Designing a nanobody against 4'-phosphopantetheinyl transferase

Our target is the 4'-phosphopantetheinyl transferase of Alkalibaculum bacchi: MIYRYLLPNIAEKLGARQYHLLGEKLLSLALYEEKGIVYEREDIVKNQWGKPRLKKHLHIHYNITHSNNLLMCAIADVDVGIDVEKIREFNYCAALKVCSGDELYCINNGADKDRAFFKYWTLKESYVKAIGTGISYSMKEVNFIIESNEKIYCNKSNCSFRIIEDSKDYIAAICLINY

Our starting nanobody, numbered sequentially along its chain, is: QVQLVESGGGLVQAGDSLRLSCAASGRTTSPSLAGWFRQALGKEREFVAVISWRGDRTYYTDSVKGRFTISRDNAKNTVYLQMNSLKPEDTAVYYCARFELPPSPSEDEKVIDVYWGQGTQVTVSS

A model of the two together, with the target as the first chain:
């Protein structure tokens, strides 16, 4: 289940803390309406890298992301990661640090290099968020071949990936880890 | 395809009450969460209150608990914010929001949009 909330431009003044609180409350109300689940803030536990879980509902996995005006929340029965980015001029030094040579080749030979970079970036971030182990060096170690937004190959086993947002202004990716 | 119009803002004195209304028009039969937000001059926008589709579950930011009450009338497609014991710190532009819910659980890939009103000014003088 993916919840997508596009806020108006005046919401750009909403700070990162308020975005996080908004995401948590919308998730709480959506879980109540969809599944009859009631929980309080003290029922949220985090691992050492900050990935949250519901201690009374460990079968529910979720992940929240935002960029500028777009807030997204994913809910799954398995480990899940979601990442959204506003498309902007990408940092080539960042691409050198996180992309493989083959991925860089695809970015550099694409018609829209910024969009191509953020496809790889959101896919890599979605994986890191799904495994829940933090920022480490794993982003260069997870590599992709993008045939389409729905058909993406990865060098990591037991994972599925999709580009779930590919609009004028945003790219978003989701990772599910099925064992 | 949904339009939201707030009303009921104005200039009042501390201790007064106001009732804000948010009328929805267009495609309003789908289930939604609803909320009120506010933005004071020079401050970040914050949550004030949110309410479930059935209207039986609410959440308030701490600074308004016990003073403000969110409610809804789905037959009228209207969401309300009753604001009692108003303080100068409540001075802000108040926005309503509609968070649509999926019409049925088609599982994993529902994209759900948010609709916002234009805002209504509330000014509380001391």
């Amino acid at each position: 289940m993916i919840y997508r909330y596009l806020l108006p431009n005046i919401a750009e003044k909403l700070g990162a803390r308020q975005y996080h609180l908004l995401g948590e409350k919308l998730l709480s109300l959506a879980l109540y309406e969809e599944k009859g689940i009631v929980y309080e803030r003290e029922d949220i536990v985090k691992n050492q890298w900050g990935k949250p879980r519901l201690k009374k509902h460990l079968h529910i996995h979720y992940n929240i992301t935002h960029s500028n005006n777009l807030l997204m929340c994913a809910i799954a029965d398995v480990d899940v990661g979601i990442d959204v980015e506003k498309i902007r001029e990408f940092n080539y030094c960042a691409a050198l640090k996180v992309c493989s040579g083959d991925e860089l080749y695809c970015i550099n030979n694409g018609a829209d290099k910024d969009r191509a970079f953020f496809k790889y970036w959101t896919l890599k971030e979605s994986y890191v968020k799904a495994i829940g182990t933090g920022i480490s060096y794993s982003m260069k170690e997870v590599n992709f071949i993008i045939e389409s937004n729905e058909k993406i190959y990865c060098n990591k086993s037991n994972c599925s990936f999709r580009i779930i947002e590919d609009s004028k202004d945003y790219i978003a990716a989701i990772c599910l880890i099925n064992y | 395809q949904v339009q939201l119009v707030e009303s009921g803002g104005g200039l009042v004195q501390a201790g007064d009450s106001l009732r804000l209304s948010c009328a929805a028009s267009g495609r309003t039969t789908s289930p939604s969460l609803a909320g009120w937000f506010r933005q004071a001059l020079g401050k970040e926008r914050e949550f004030v209150a949110v309410i479930s589709w059935r209207g039986d579950r609410t959440y308030y930011t701490d600074s308004v608990k016990g003073r403000f009450t969110i409610s809804r009338d789905n037959a009228k497609n209207t969401v309300y914010l009753q604001m009692n014991s108003l303080k100068p710190e409540d001075t802000a532009v108040y926005y309503c929001a509609r968070f649509e819910l999926p019409p049925s659980p088609s599982e994993d890939e529902k994209v759900i949009d948010v609709y916002w009103g234009q805002g209504t000014q509330v000014t509380v003088s001391s």

Every structure and binding effect here is a computational prediction, not a measurement.

We begin with F99L/I112S/V114F, in the nanobody's CDR3, and computed binding goes down. In the starting design, these three positions cover the target's Y3, Y5, L7 and L26. The variant cannot be placed reliably, so we can only suspect that reshaping this hydrophobic surface and adding a polar serine spoils the fit. The starting design remains our best so far, the incumbent.

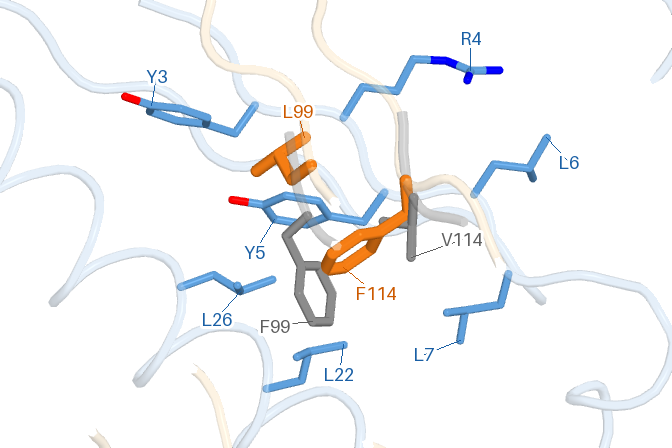
V114F and F99L near the target's Y5, L7 and L26, with old side chains gray, new ones orange and target residues blue. Only one of the repeated predictions is pictured each time, with dashes for its possible hydrogen bonds; only those that persist from model to model count as bonds in the text.

Trial 2, V111I/D113Y, gives a poorer predicted binder. In the incumbent's CDR3, V111 rests against the target's R4, while D113 only grazes it. Losing a negative charge near that arginine might matter, but we have no dependable model of the new contacts.

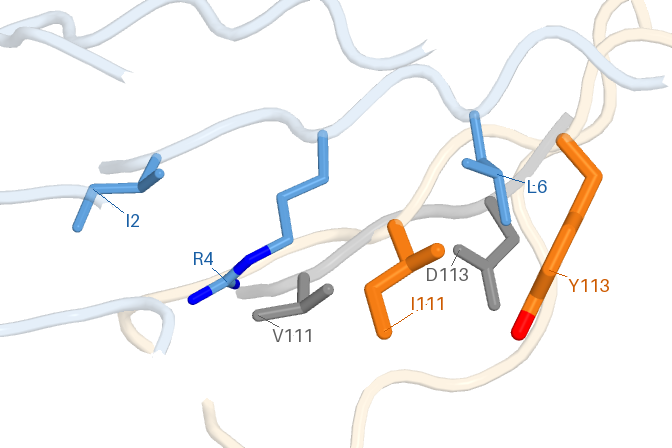
V111I and D113Y beside the target's I2, R4 and L6.

With E109R/V111T/D113N, trial 3 leaves computed binding about level. The nanobody's new R109 forms a salt bridge with the target's E165 and a hydrogen bond to its I164 backbone, but sits near the like charge of its R4. Meanwhile, our positions 111 and 113 loosen their contact with R4. Gains and losses plausibly cancel, and the incumbent stays.

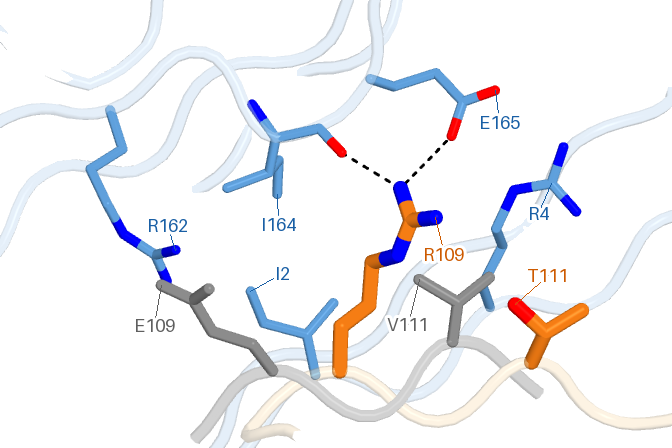
E109R and V111T with the target's R4, I164 and E165.

Trial 4, V50N/D56G/P102V, is computed to be unfavorable. In the incumbent's CDR2, V50 lies against the target's L29, and D56 hydrogen-bonds to its Y32; in CDR3, P102 hardly reaches the target's E34. No reliable complex emerges, though a polar group beside leucine and the loss of a hydrogen-bonding side chain are both plausible costs.

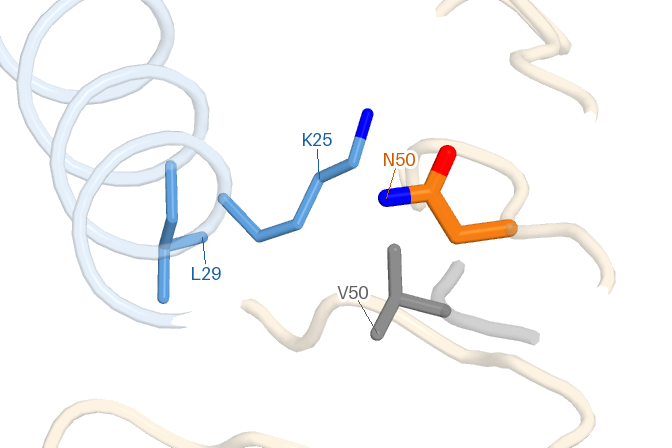
V50N next to the target's K25 and L29.

Trial 5 brings K110R/I112Y/D113Y, and the modelled interaction gets stronger. The nanobody's K110 lay against the target's M1; R110 adds packing on Y3, a salt bridge to E34, and backbone hydrogen bonds with I2 and R4. Our Y112 keeps isoleucine's contact with the target's Y3, adds Y5, and pairs with the backbone of R4 and L6. Our Y113 leans on that same L6.

Notice the pattern: CDR3 lies along the target's first strand, much as neighbors do in a beta sheet. That probably explains the gain, but D113Y also appeared in trial 2, so context seems to matter. All three substitutions go forward.

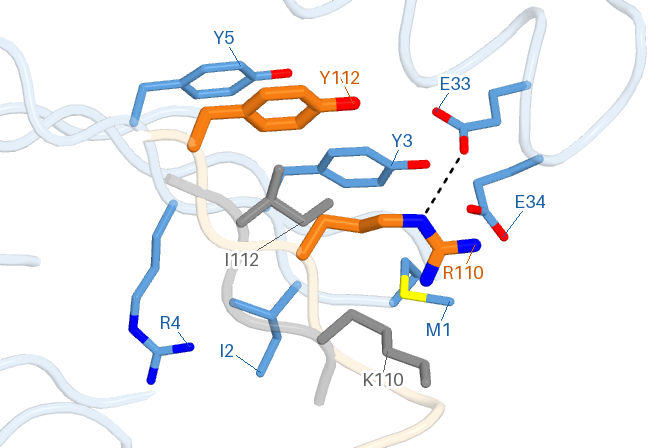
K110R and I112Y alongside the target's M1 through Y5 and E34.

Trial 6, L33I/W53R/E107P, is predicted to boost binding. The incumbent's W53 has no stable partner, whereas R53 forms a salt bridge from CDR2 to the target's E33. In CDR1, I33 keeps leucine's contact with the target's L29, and our position 107 still only brushes its M1. The new charge pair is the likeliest explanation, although it is not tested alone. This becomes the incumbent.

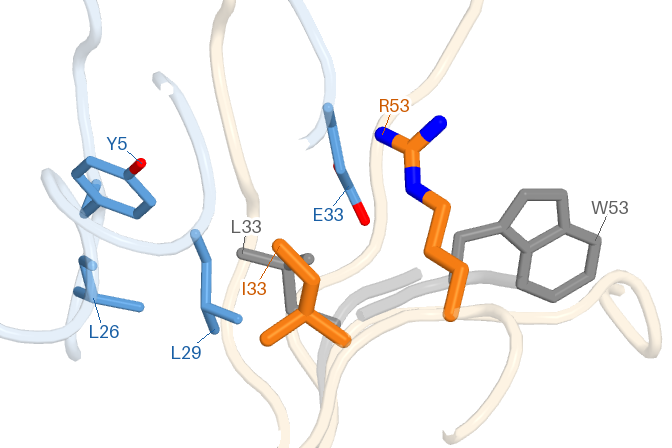
L33I and W53R with the target's L29 and E33.

In trial 7, E109R/R110G/Y112L, computed binding drops sharply. The incumbent has salt bridges from E109 to the target's R4 and from R110 to its E34, while our Y112 covers its Y5. The variant has no trustworthy pose, but neither bridge can survive these substitutions, and a flexible glycine may also loosen the paired strand.

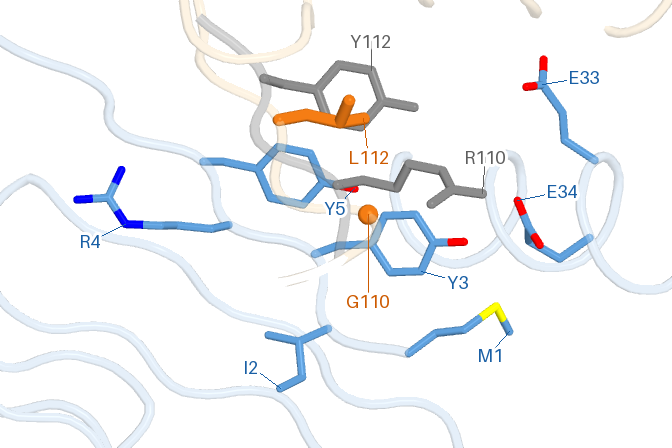
Y112L and R110G near the target's Y3, Y5 and E34.

Trial 8, R53I/D108Y/Y112Q, yields a far poorer predicted binder. Isoleucine cannot replace our R53's salt bridge to the target's E33, and glutamine removes the ring lying against its Y5. Our D108 bonds to the target's I2 through the backbone, so that substitution is harder to judge. Without a reliable structure, the causes remain guesses.

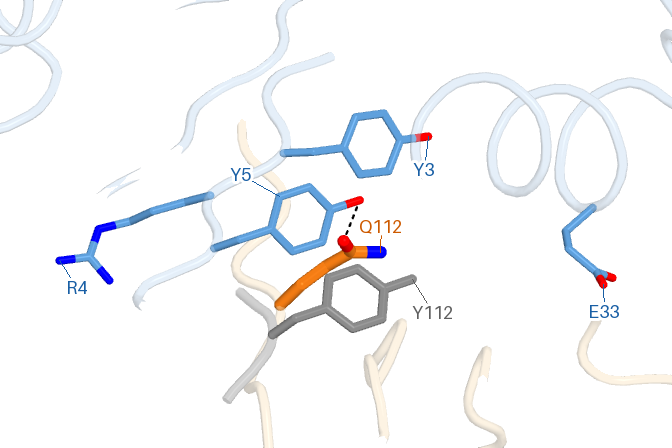
Y112Q beside the target's Y3, R4 and Y5.

Trial 9 combines Y59W/R110K/Y112D, and the modelled interaction gets much weaker. Our W59 retains tyrosine's contacts with the target's K25 and L29, though not S28. However, the nanobody shifts: K110 holds nothing steadily, D112 only skims the target's L6 and P8, and our positions 108, 110 and 112 lose their backbone pairing. Aspartate may be a poor substitute for a ring against the target's Y5.

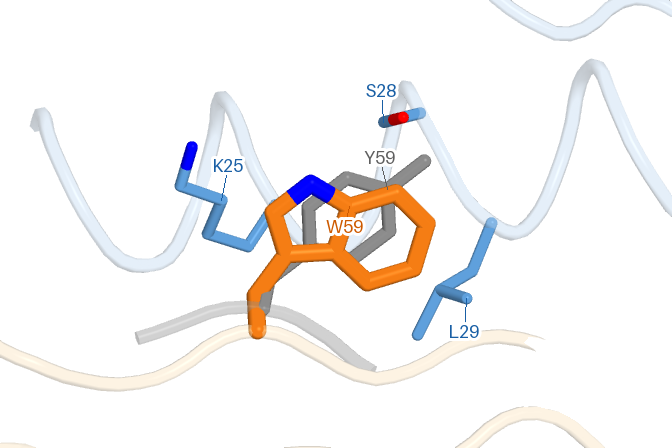
Y59W with the target's K25, S28 and L29.

Trial 10 is Y59G/P107S, and computed binding goes up. In CDR2, Y59 rested on the target's K25, S28 and L29, while glycine scarcely meets K25. Our position 107 stays at the fringe of the target's M1, and framework residue F37 gains contact with its L14. The contacts don't readily explain this improvement. Both substitutions enter the incumbent.

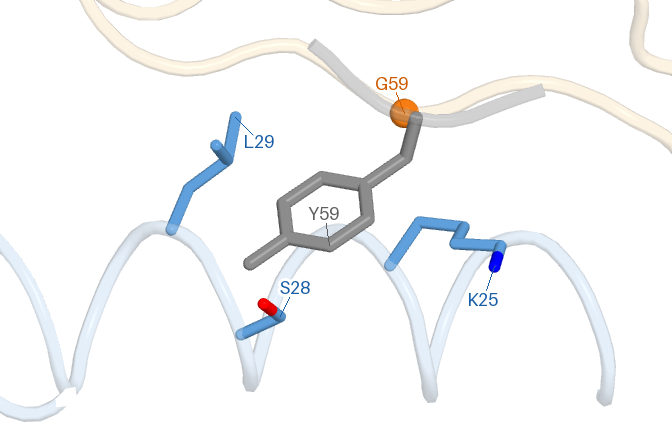
Y59G with the target's K25, S28 and L29.

Trial 11, F99W/V114Q, is predicted to diminish binding greatly. Our F99 sat against the target's Y5 and L26, and our V114 against its L6, L7 and P8. Now the nanobody moves: W99 trades the target's Y5 for Y3, and Q114 leaves L7 and P8. Both hydrogen-bond to the target's backbone, but our D108 loses its pairing with I2. Extra bulk and polarity may together displace the strand.

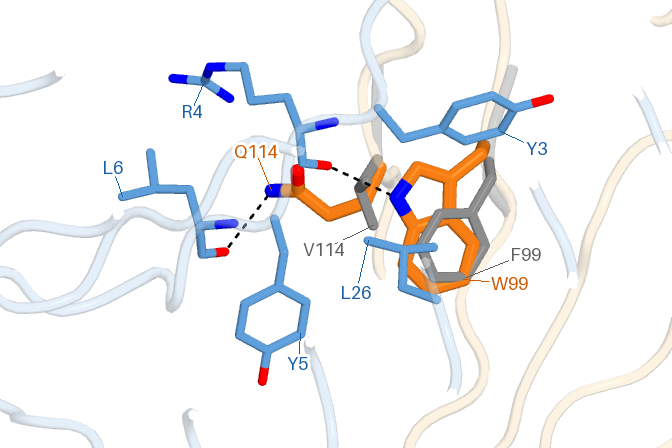
V114Q and F99W near the target's Y3, Y5 and L6, with the old binder laid onto the new pose.

Trial 12, P31N/R57V/F99W, is computed to be strongly unfavorable. Our position 31 has no lasting contact before or after. Our V57 keeps the target's Y32 but exchanges V38 for L29, and our W99 meets its L7 and L22 instead of Y5 and L26. Tryptophan has now left Y5 twice, suggesting it is too large here, though other substitutions accompany it each time.

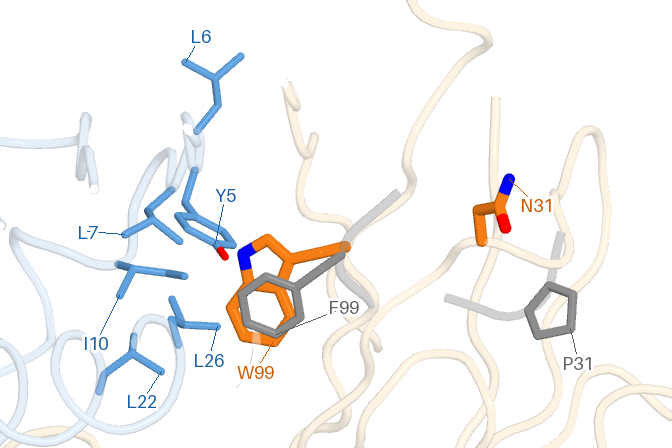
F99W and P31N, shown with the target's Y5, L7, L22 and L26.

With G59Y/V111I/V114Q in trial 13, computed binding falls steeply. Our Y59 recovers its old helix contacts, and I111 touches the target's I2 as well as R4. But Q114 pairs with the target's backbone at R4 rather than L6, and the nanobody shifts, losing the salt bridge from its D62 to the target's R41. The resemblance to trial 11 casts suspicion on their shared V114Q.

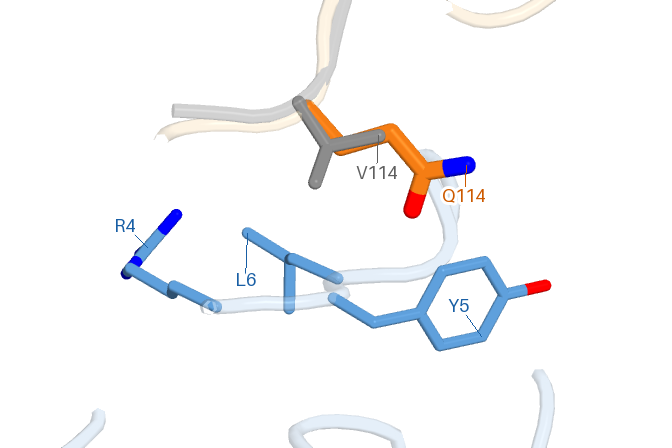
V114Q beside the target's R4, Y5 and L6, with the old binder laid onto the new pose.

Trial 14, S52T/Y112I/Y113F, makes a much poorer predicted binder. Our T52 settles against the target's L29, I112 preserves the backbone pairing and contact with its Y5, and F113 still covers its L6. Nearby, our F99, V111 and V114 lose packing on the target's Y5, R4 and P8, respectively. Backbone pairing alone seems insufficient, although these changes hardly explain so large a drop.

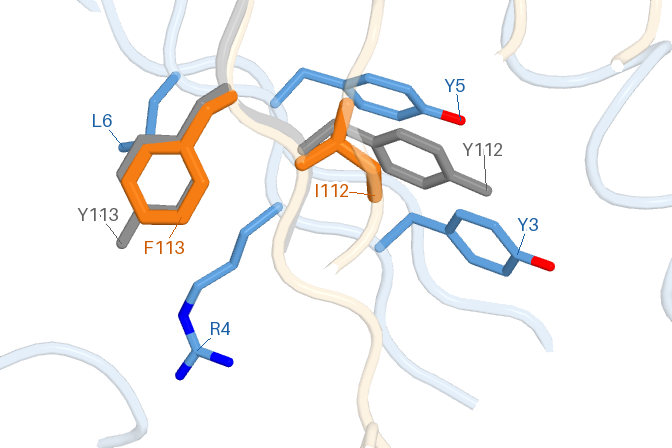
Y112I and Y113F along the target's Y3 through L6.

Trial 15 introduces G59A/E109L/V114F, and the modelled interaction weakens. Our A59 reaches the target's K25, while L109 exchanges the salt bridge with its R4 for packing on I2. Our F114 keeps the backbone bond to the target's L6 and still covers L7 and P8, but no longer packs against L6. The missing charge pair and the bulkier ring may both contribute.

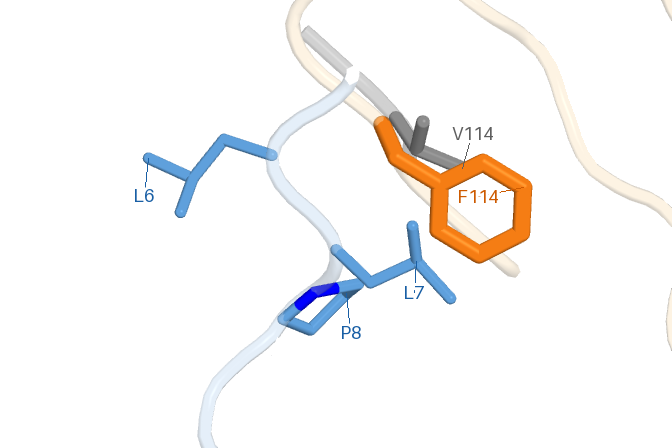
V114F near the target's L6, L7 and P8.

So the best design comes from trial 10. It carries L33I/W53R/Y59G/E107S/K110R/I112Y/D113Y and is a far better predicted binder than the start.

Its sequence is: QVQLVESGGGLVQAGDSLRLSCAASGRTTSPSIAGWFRQALGKEREFVAVISRRGDRTGYTDSVKGRFTISRDNAKNTVYLQMNSLKPEDTAVYYCARFELPPSPSSDERVYYVYWGQGTQVTVSS

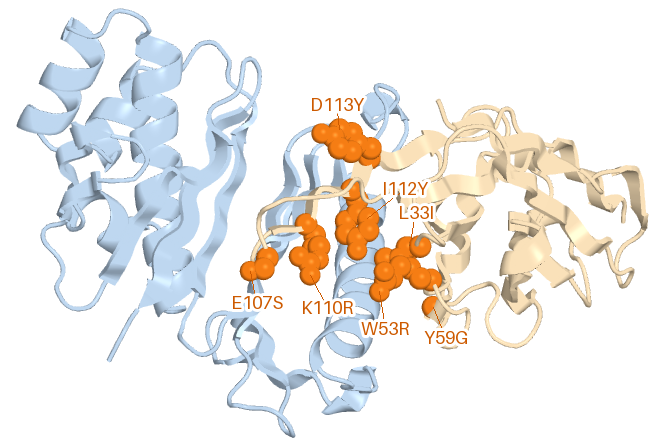
The whole final complex, with the target pale blue, the binder pale orange and side chains that differ from the start as orange spheres.

What, then, does this target want? The predictions favor a CDR3 that pairs through positions 108, 110, 112 and 114 with the target's backbone at I2, R4 and L6. Along that stretch, they favor E109 and R110 opposite the target's R4 and E34, tyrosines at 112 and 113 against its Y5 and L6, and a compact, hydrophobic V114 by its L7 and P8. Our F99 links the target's Y5 to L26 on its helix.

Against the target's helices, the favored design places I33 and V50 on L29, framework F37 and F47 on L22, a positive R53 by E33, and acidic D56 and D62 by Y32 and R41. Position 59 needs no large side chain.

The predictions discourage tryptophan at 99, glutamine or phenylalanine at 114, replacing Y112, and stripping away the salt bridges. Because every trial changes several residues, these preferences are inferences from combinations.